Student: The target is UPF0045 protein ECM15 from Eremothecium gossypii.

Its sequence is: MSKLHTLVDICMVPLGTSSPSVSDYVTKIEKRIRESHLKSTMHSFGTTIEGPWDEVMSLIGQLHEYSHELGYVRIHTEMRLGTRTDKQQTAQDKVDVVEKKLSDY

The starting minibinder is: SNILNPTTPAEREAALAELRDYRAMLERLLAEVEGGSPFLHHIKVAAEAVLVDALGDYDPEVKRRIRSSDREELKEEIRSLIRAVDRRIAELQ

Predicted structure:
Amino acid sequence: MSKLHTLVDICMVPLGTSSPSVSDYVTKIEKRIRESHLKSTMHSFGTTIEGPWDEVMSLIGQLHEYSHELGYVRIHTEMRLGTRTDKQQTAQDKVDVVEKKLSDY
Amino acid sequence: SNILNPTTPAEREAALAELRDYRAMLERLLAEVEGGSPFLHHIKVAAEAVLVDALGDYDPEVKRRIRSSDREELKEEIRSLIRAVDRRIAELQ
């Protein structure tokens, strides 16, 4: 289990039968990302997601599962991912993490 | 893959069905670009995935051309992909 500070830029697209418009799909994915409480920024090339490694990777897995629940049988995803150890959390970032863990009880 | 090298009549029919699905997907992508979609990068990624999956084309110059295209160039790239898929369908029929 890793809390390594992670930044990922992600672009997910549905392929094949019954695929929705890209616009509709991206909108649904962005809504789910914003519901996750991880920091994210949407931009023209995709969405940047930032947080602990395990939480970021768990969210990405959940986005794929969600896409399949919507009925899309094939998802293609491009990611550029990096980590760093020289960034310090703010006091608010630490509070947000504690509150999320408490809400999971 | 069955789509790239079907060897039985059943595999050929499955490949044709998949190619027709990809063709319909490419037509929808083209319509989104023509309609002013702001998601050109996502559309490029989807089109490149079809190039690989349906046609087995790993040419990095083709990928680079799609990624660097503006809206008008992207329409032409998608039209070219549709024509390539149609040629492949004709080959398998």
């Amino acid at each position: 289990m890793s809390k390594l500070h992670t930044l990922v830029d992600i672009c997910m697209v549905p392929l094949g039968t019954s695929s929705p418009s890209v616009s509709d799909y991206v909108t649904k994915i962005e809504k789910r990302i914003r519901e996750s409480h991880l920091k994210s920024t949407m931009h023209s090339f995709g969405t940047t997601i930032e947080g602990p490694w395990d939480e970021v990777m768990s969210l990405i897995g959940q986005l794929h599962e969600y896409s399949h629940e919507l009925g899309y049988v094939r998802i293609h995803t491009e990611m550029r991912l990096g980590t760093r150890t020289d960034k310090q959390q703010t006091a608010q970032d630490k509070v947000d993490v504690v509150e999320k863990k408490l809400s999971d009880y | 893959s069955n789509i790239l090298n079907p060897t039985t009549p059943a595999e050929r029919e499955a490949a044709l069905a998949e190619l027709r699905d990809y063709r319909a997907m490419l037509e929808r992508l083209l319509a989104e670009v023509e309609g002013g979609s702001p998601f050109l990068h996502h559309i490029k990624v989807a089109a490149e995935a079809v190039l690989v999956d349906a046609l087995g084309d790993y040419d990095p110059e083709v990928k680079r051309r799609i990624r660097s295209s503006d809206r008008e160039e992207l329409k032409e790239e998608i039209r070219s992909l549709i024509r390539a898929v149609d040629r492949r369908i004709a080959e398998l029929q």

All structures and outcomes here are computed rather than measured.

What happens in the first trial, which changes the binder's alanine 46 to tyrosine?

Tutor: Ala46, on helix 2, rests against the target's Val13. The mutation is predicted to destabilize the complex, so the starting design remains our baseline. Tyrosine reaches target Val13, Pro14, Leu15 and Val22, but binder Glu32 loses its hydrogen bonds to the target backbone. Accommodating the bulky ring may disturb neighboring contacts.

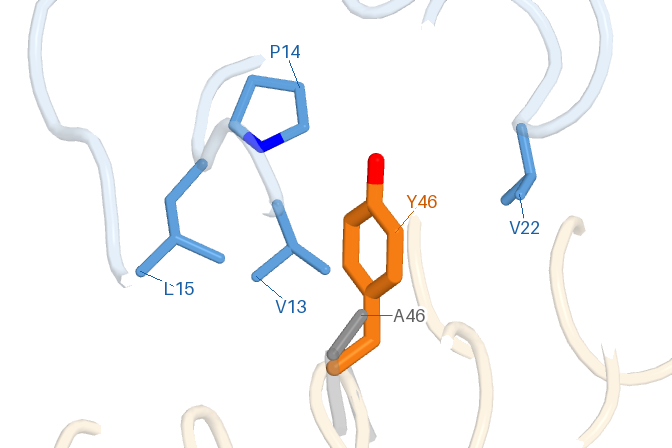
Alanine 46 (gray) to tyrosine (orange), with target Val13, Pro14, Leu15 and Val22 in blue. Here and below, any dashes link polar atoms that lie close in one sampled model; the discussion ignores those that don't recur across predictions.

Student: What about arginine 28 to alanine?

Tutor: Arg28, on helix 1, hydrogen-bonds to target Ser19. Predicted affinity is essentially unchanged, and the baseline stays. Alanine only grazes Ser19, which suggests that the bond is dispensable in this design.

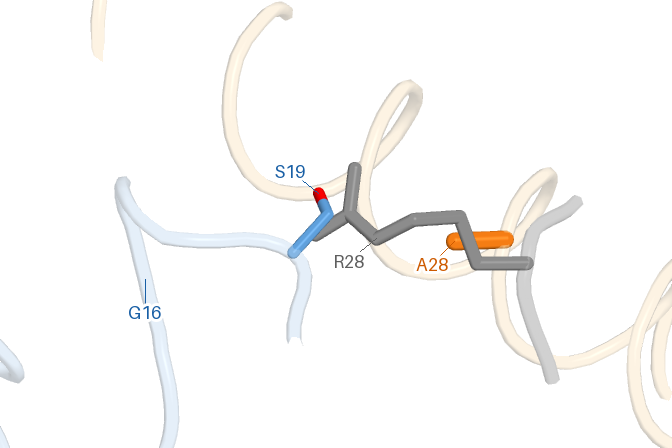
Arginine 28 to alanine, with target Gly16 and Ser19.

Student: And glutamate 32 to glutamine?

Tutor: Glu32, also on helix 1, lies against target Ser21 and Val22 and hydrogen-bonds to the backbone of Val22 and Ser23. The variant performs like the baseline in silico and is not kept. Glutamine preserves the Ser21 contact and the Val22 bond, so the negative charge seems unnecessary.

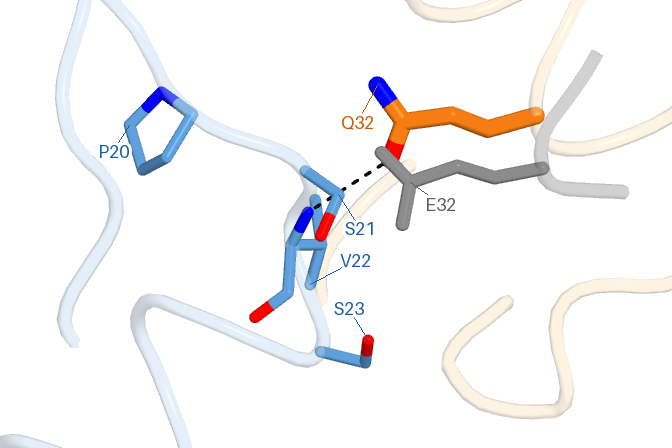
Glutamate 32 to glutamine, with target Pro20, Ser21, Val22 and Ser23.

Student: How does glutamate 32 to asparagine compare?

Tutor: Replacing that same link to target residues 21 to 23 is expected to reduce affinity slightly, so glutamate stays. The shorter asparagine hardly reaches Ser21 and Val22, and binder His42 and Ile43 also lose touch with Val22. That wider loosening may account for the small cost.

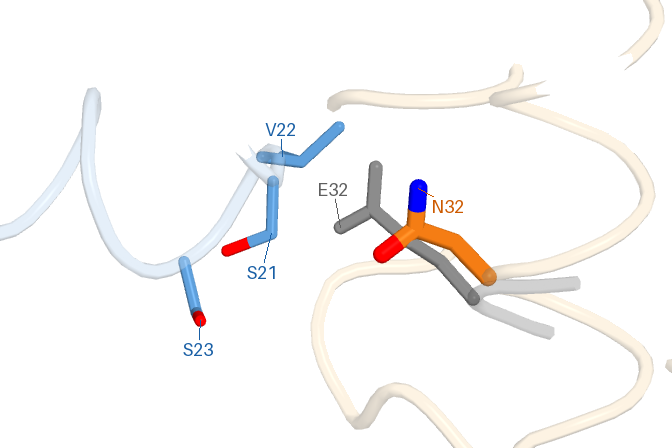
Glutamate 32 to asparagine, with target Ser21, Val22 and Ser23.

Student: What does alanine 46 to methionine do?

Tutor: Alanine touches only target Val13. This mutation is expected to enhance affinity slightly, and it becomes the baseline. Methionine keeps Val13 and adds target Leu15 and Val22. Its flexible chain probably adapts to this hydrophobic patch more easily than a rigid tyrosine ring.

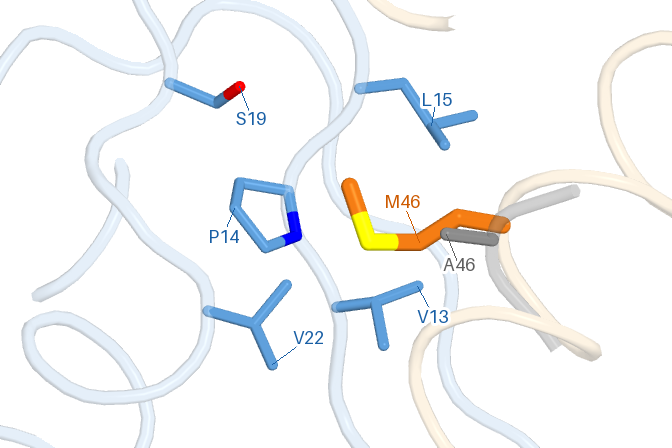
Alanine 46 to methionine, with target Val13, Pro14, Leu15, Ser19 and Val22.

Student: From there, what about arginine 28 to histidine?

Tutor: In this baseline, Arg28 hydrogen-bonds to target Ser19 and the backbone of Gly16 and Thr17. The variant underperforms in silico and is dropped. Histidine still bonds to Ser19 and leans on it, but the backbone bonds disappear, as do binder Asp21's bonds to Thr17. A short ring may suit this loop less well than arginine's long, flexible hydrogen-bond donor.

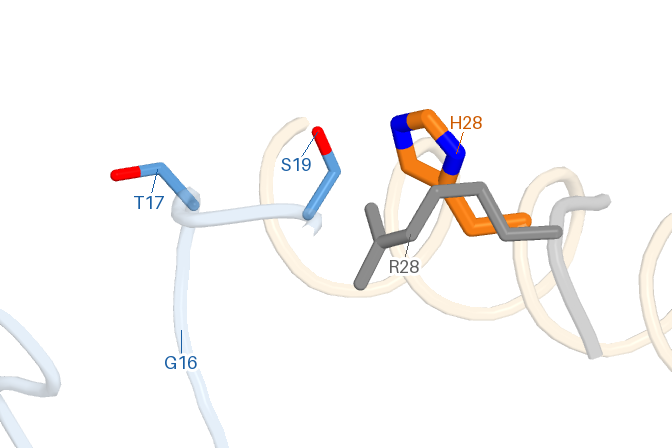
Arginine 28 to histidine, with target Gly16, Thr17 and Ser19.

Student: What comes of glutamate 18 to alanine?

Tutor: Glu18, on helix 1, only brushes target Arg74. Modelled affinity holds steady, and so does the baseline. Alanine makes no lasting target contact, as fits a peripheral position. Binder Asp21 loses its bonds to target Thr17 here too, so that loss alone probably cannot explain the histidine result.

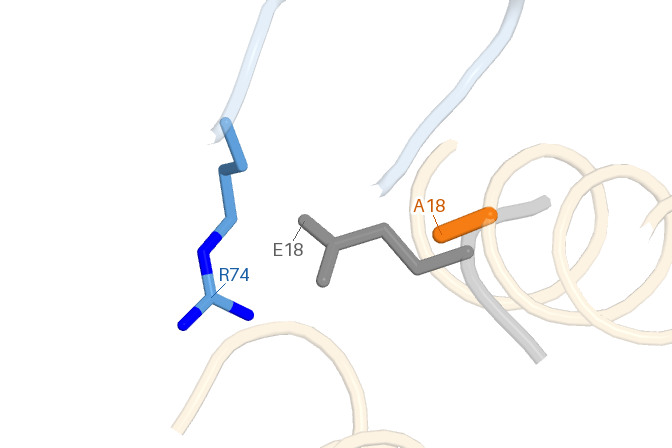
Glutamate 18 to alanine, with target Arg74.

Student: And tyrosine 22 to aspartate?

Tutor: The binder's Tyr22, on helix 1, hydrogen-bonds to target Arg74. The complex is predicted to be about as stable as before, so tyrosine stays. Aspartate forms a salt bridge with Arg74, while binder Asp53 loses its own. One charge pair apparently just replaces another.

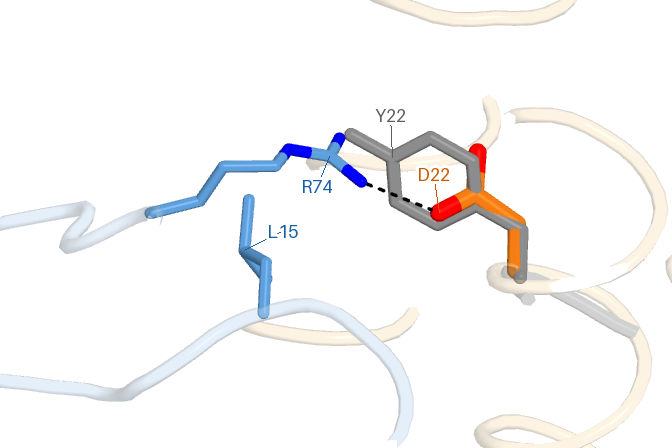
Tyrosine 22 to aspartate, with target Leu15 and Arg74.

Student: How does alanine 49 to leucine fare?

Tutor: Ala49, on helix 2, sits against target Leu15. This trial comes out about level in silico, and alanine is retained. Leucine touches both Leu15 and target His76, but alanine reaches both in the starting design too, so the extra bulk may add little.

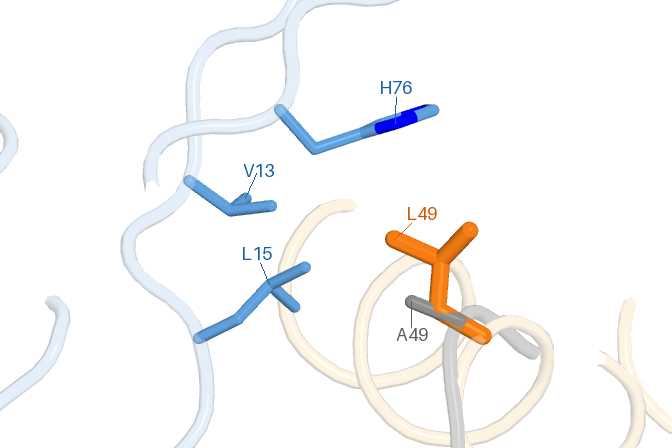
Alanine 49 to leucine, with target Val13, Leu15 and His76.

Student: What about methionine 25 to tryptophan?

Tutor: Met25, on helix 1, lies over target Leu15 and Gly16. The mutation is expected to reduce affinity and is not adopted. Tryptophan keeps both contacts and extends to target Thr17, while binder Asp21 loses its Gly16 contact and Thr17 bonds. The double ring may be too large here, though the contacts alone do not establish that.

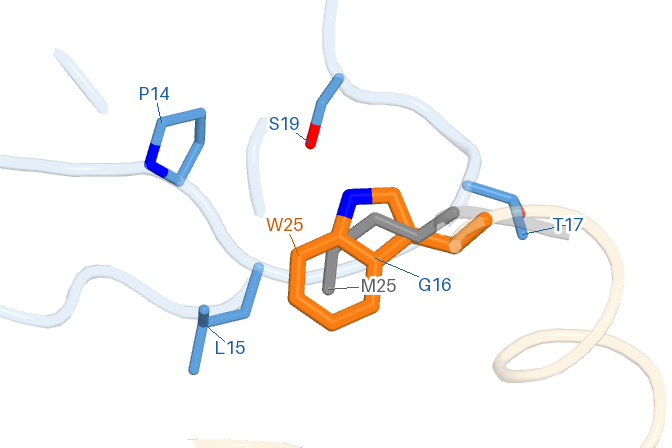
Methionine 25 to tryptophan, with target Pro14, Leu15, Gly16, Thr17 and Ser19.

Student: And methionine 46 to phenylalanine?

Tutor: Met46 spans target Val13, Leu15 and Val22. The change is predicted to destabilize the complex, so methionine stays. Phenylalanine holds Val13 and Leu15 but loses Val22. Together with the tyrosine result, this suggests that the site accommodates rigid aromatic rings poorly.

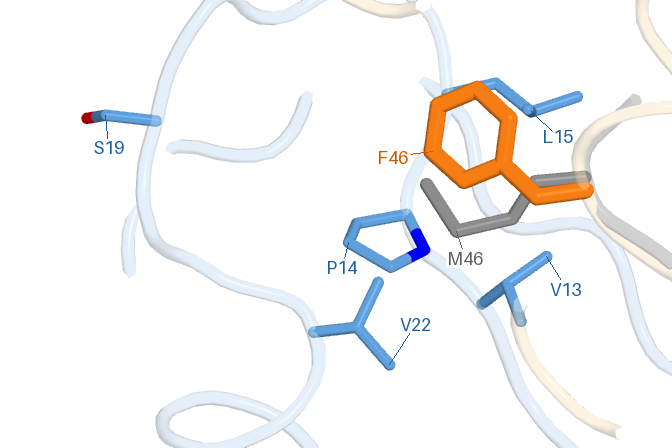
Methionine 46 to phenylalanine, with target Val13, Pro14, Leu15, Ser19 and Val22.

Student: What happens with glutamate 32 to valine?

Tutor: Glu32 now touches target Ser21 and hydrogen-bonds to the backbone of Val22. Expected affinity scarcely moves, and the baseline stands. Valine has no persistent contact with the target, so those interactions look optional. Losing them is therefore unlikely to be the whole reason for asparagine's slight penalty.

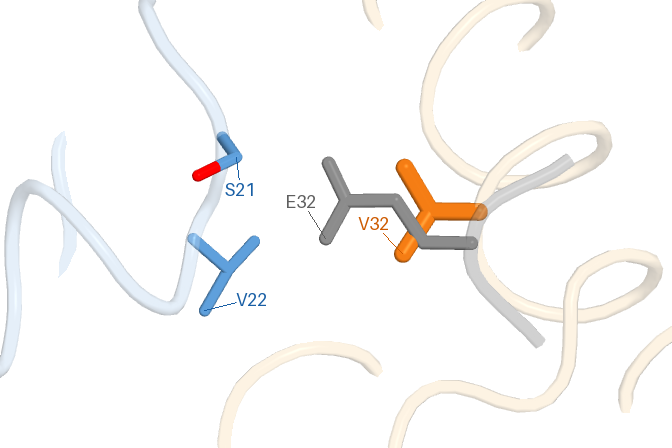
Glutamate 32 to valine, with target Ser21 and Val22.

Student: How about arginine 28 to tyrosine?

Tutor: Arg28 bonds to the target loop at Gly16, Thr17 and Ser19. The variant underperforms in silico, and arginine remains. Tyrosine lies along target Ser19, Pro20 and Ser21 and hydrogen-bonds to their backbone, giving up Gly16 and Thr17. Since alanine is tolerated, albeit in an earlier baseline, the cost of histidine and tyrosine may come from fitting a ring here.

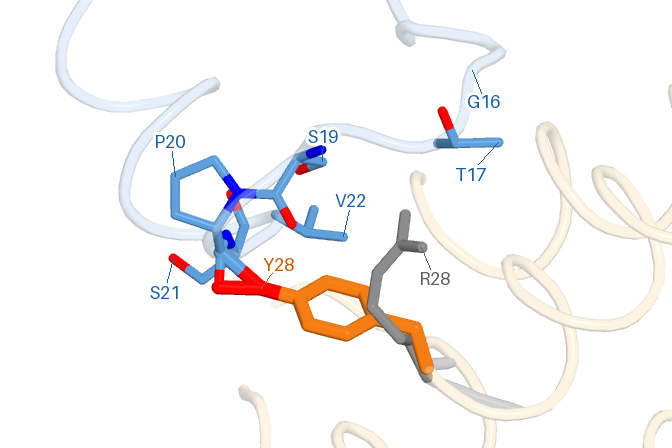
Arginine 28 to tyrosine, with target Gly16, Thr17, Ser19, Pro20 and Ser21.

Student: What does methionine 25 to phenylalanine do?

Tutor: Met25 contacts target Leu15 and Gly16. This variant outperforms the baseline in silico and replaces it, carrying Met46 along. Phenylalanine touches the same two residues, while binder Val45 gains contact with target Val13, and binder Ala49 with target His76. Those gains also appear in unsuccessful trials, so they explain little. Plausibly, a single flat ring covers this stretch more snugly than methionine, without tryptophan's bulk.

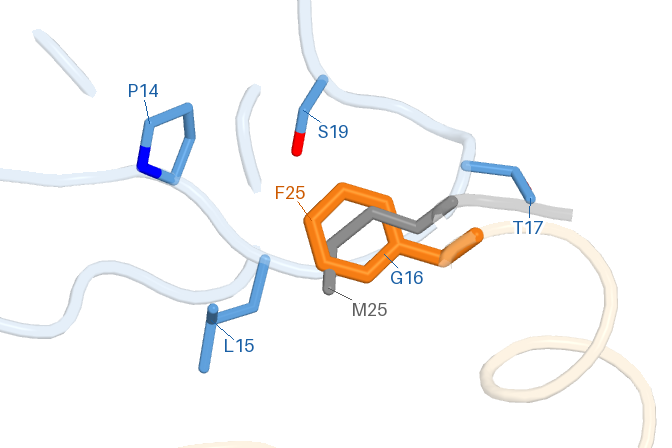
Methionine 25 to phenylalanine, with target Pro14, Leu15, Gly16, Thr17 and Ser19.

Student: And methionine 46 to alanine?

Tutor: With Phe25 present, Met46 touches target Val13, Pro14, Leu15 and Val22. The mutation is predicted to stabilize the complex slightly and is carried forward. Alanine keeps only Val13, but binder Phe25 now reaches Pro14, and binder Glu32 regains its contact with target Ser21 and its bond to the Val22 backbone. Positions 25 and 46 share a target patch, so a ring at 25 may favor a small partner at 46.

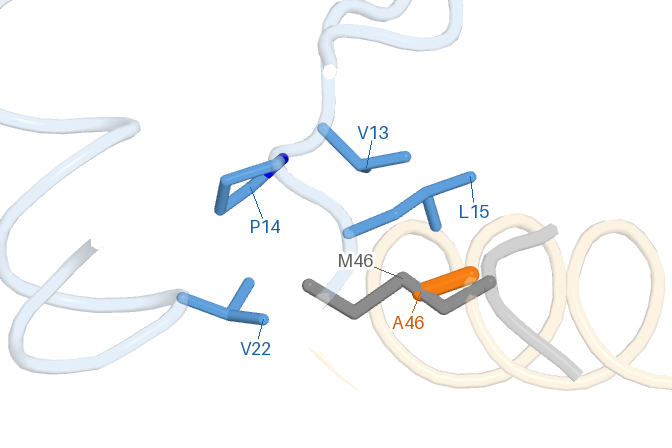
Methionine 46 to alanine, with target Val13, Pro14, Leu15 and Val22.

Student: What about alanine 24 to glutamate?

Tutor: Ala24, on helix 1, just skims target Thr17. Predicted affinity is much the same, so the baseline is kept. Glutamate settles against Thr17, but this contact, probably at the rim of the interface, seems to contribute little.

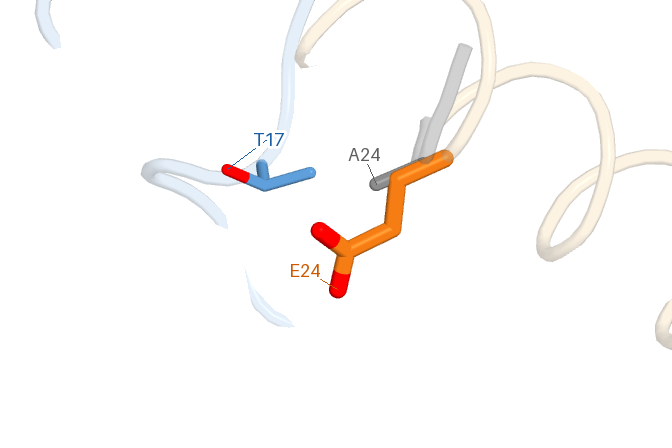
Alanine 24 to glutamate, with target Thr17.

Student: Which design is best overall?

Tutor: It is the one with Phe25 and the restored Ala46: SNILNPTTPAEREAALAELRDYRAFLERLLAEVEGGSPFLHHIKVAAEAVLVDALGDYDPEVKRRIRSSDREELKEEIRSLIRAVDRRIAELQ

Its only difference from the start is methionine 25 to phenylalanine, yet it outperforms the starting design by a large margin in silico, and its interface is predicted with confidence.

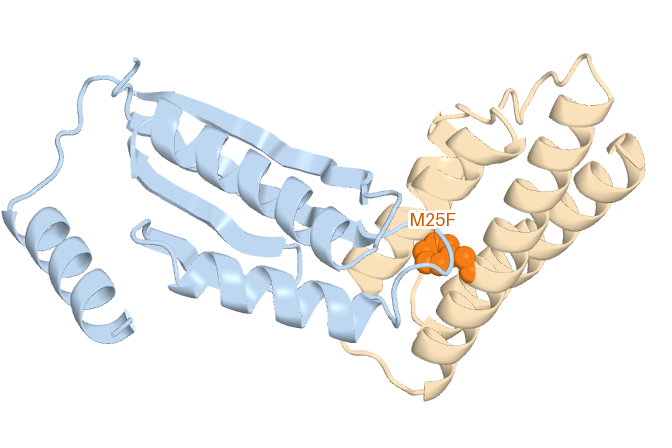
The whole final complex, with the target in pale blue, the binder in pale orange and the binder's Phe25 as orange spheres.

Student: So what does this target want from a binder?

Tutor: The predictions favor well-fitted hydrophobic cover over target Val13 through Gly16. That means phenylalanine at binder position 25, paired with a small alanine at 46. Methionine at 46 helps slightly alongside Met25, but not alongside Phe25.

Around this center, binder Phe39 meets target Ser23, Val26 and Met42, and binder His41 meets target Phe45. Binder His42 and Val45 cover target Cys11 and Val13, binder Ile43 touches target Val22, and binder Ala49 rests on target Leu15 and His76. Salt bridges join binder Asp53 to target Arg74 and binder Arg67 to target Glu78. Of these binder positions only 49 is varied, so the importance of the others is inferred from the structure.

Polar binder residues Asp21, Arg28 and Glu32 hydrogen-bond along the target from Thr17 to Ser23, though individual bonds appear expendable. The substitutions at binder positions 18, 22, 24 and 49 make little predicted difference.

The predictions disfavor tryptophan at 25, tyrosine or phenylalanine at 46, histidine or tyrosine at 28 and, mildly, asparagine at 32. They seem to reward side chains that fit the target and their neighbors more than side chains that simply touch more residues.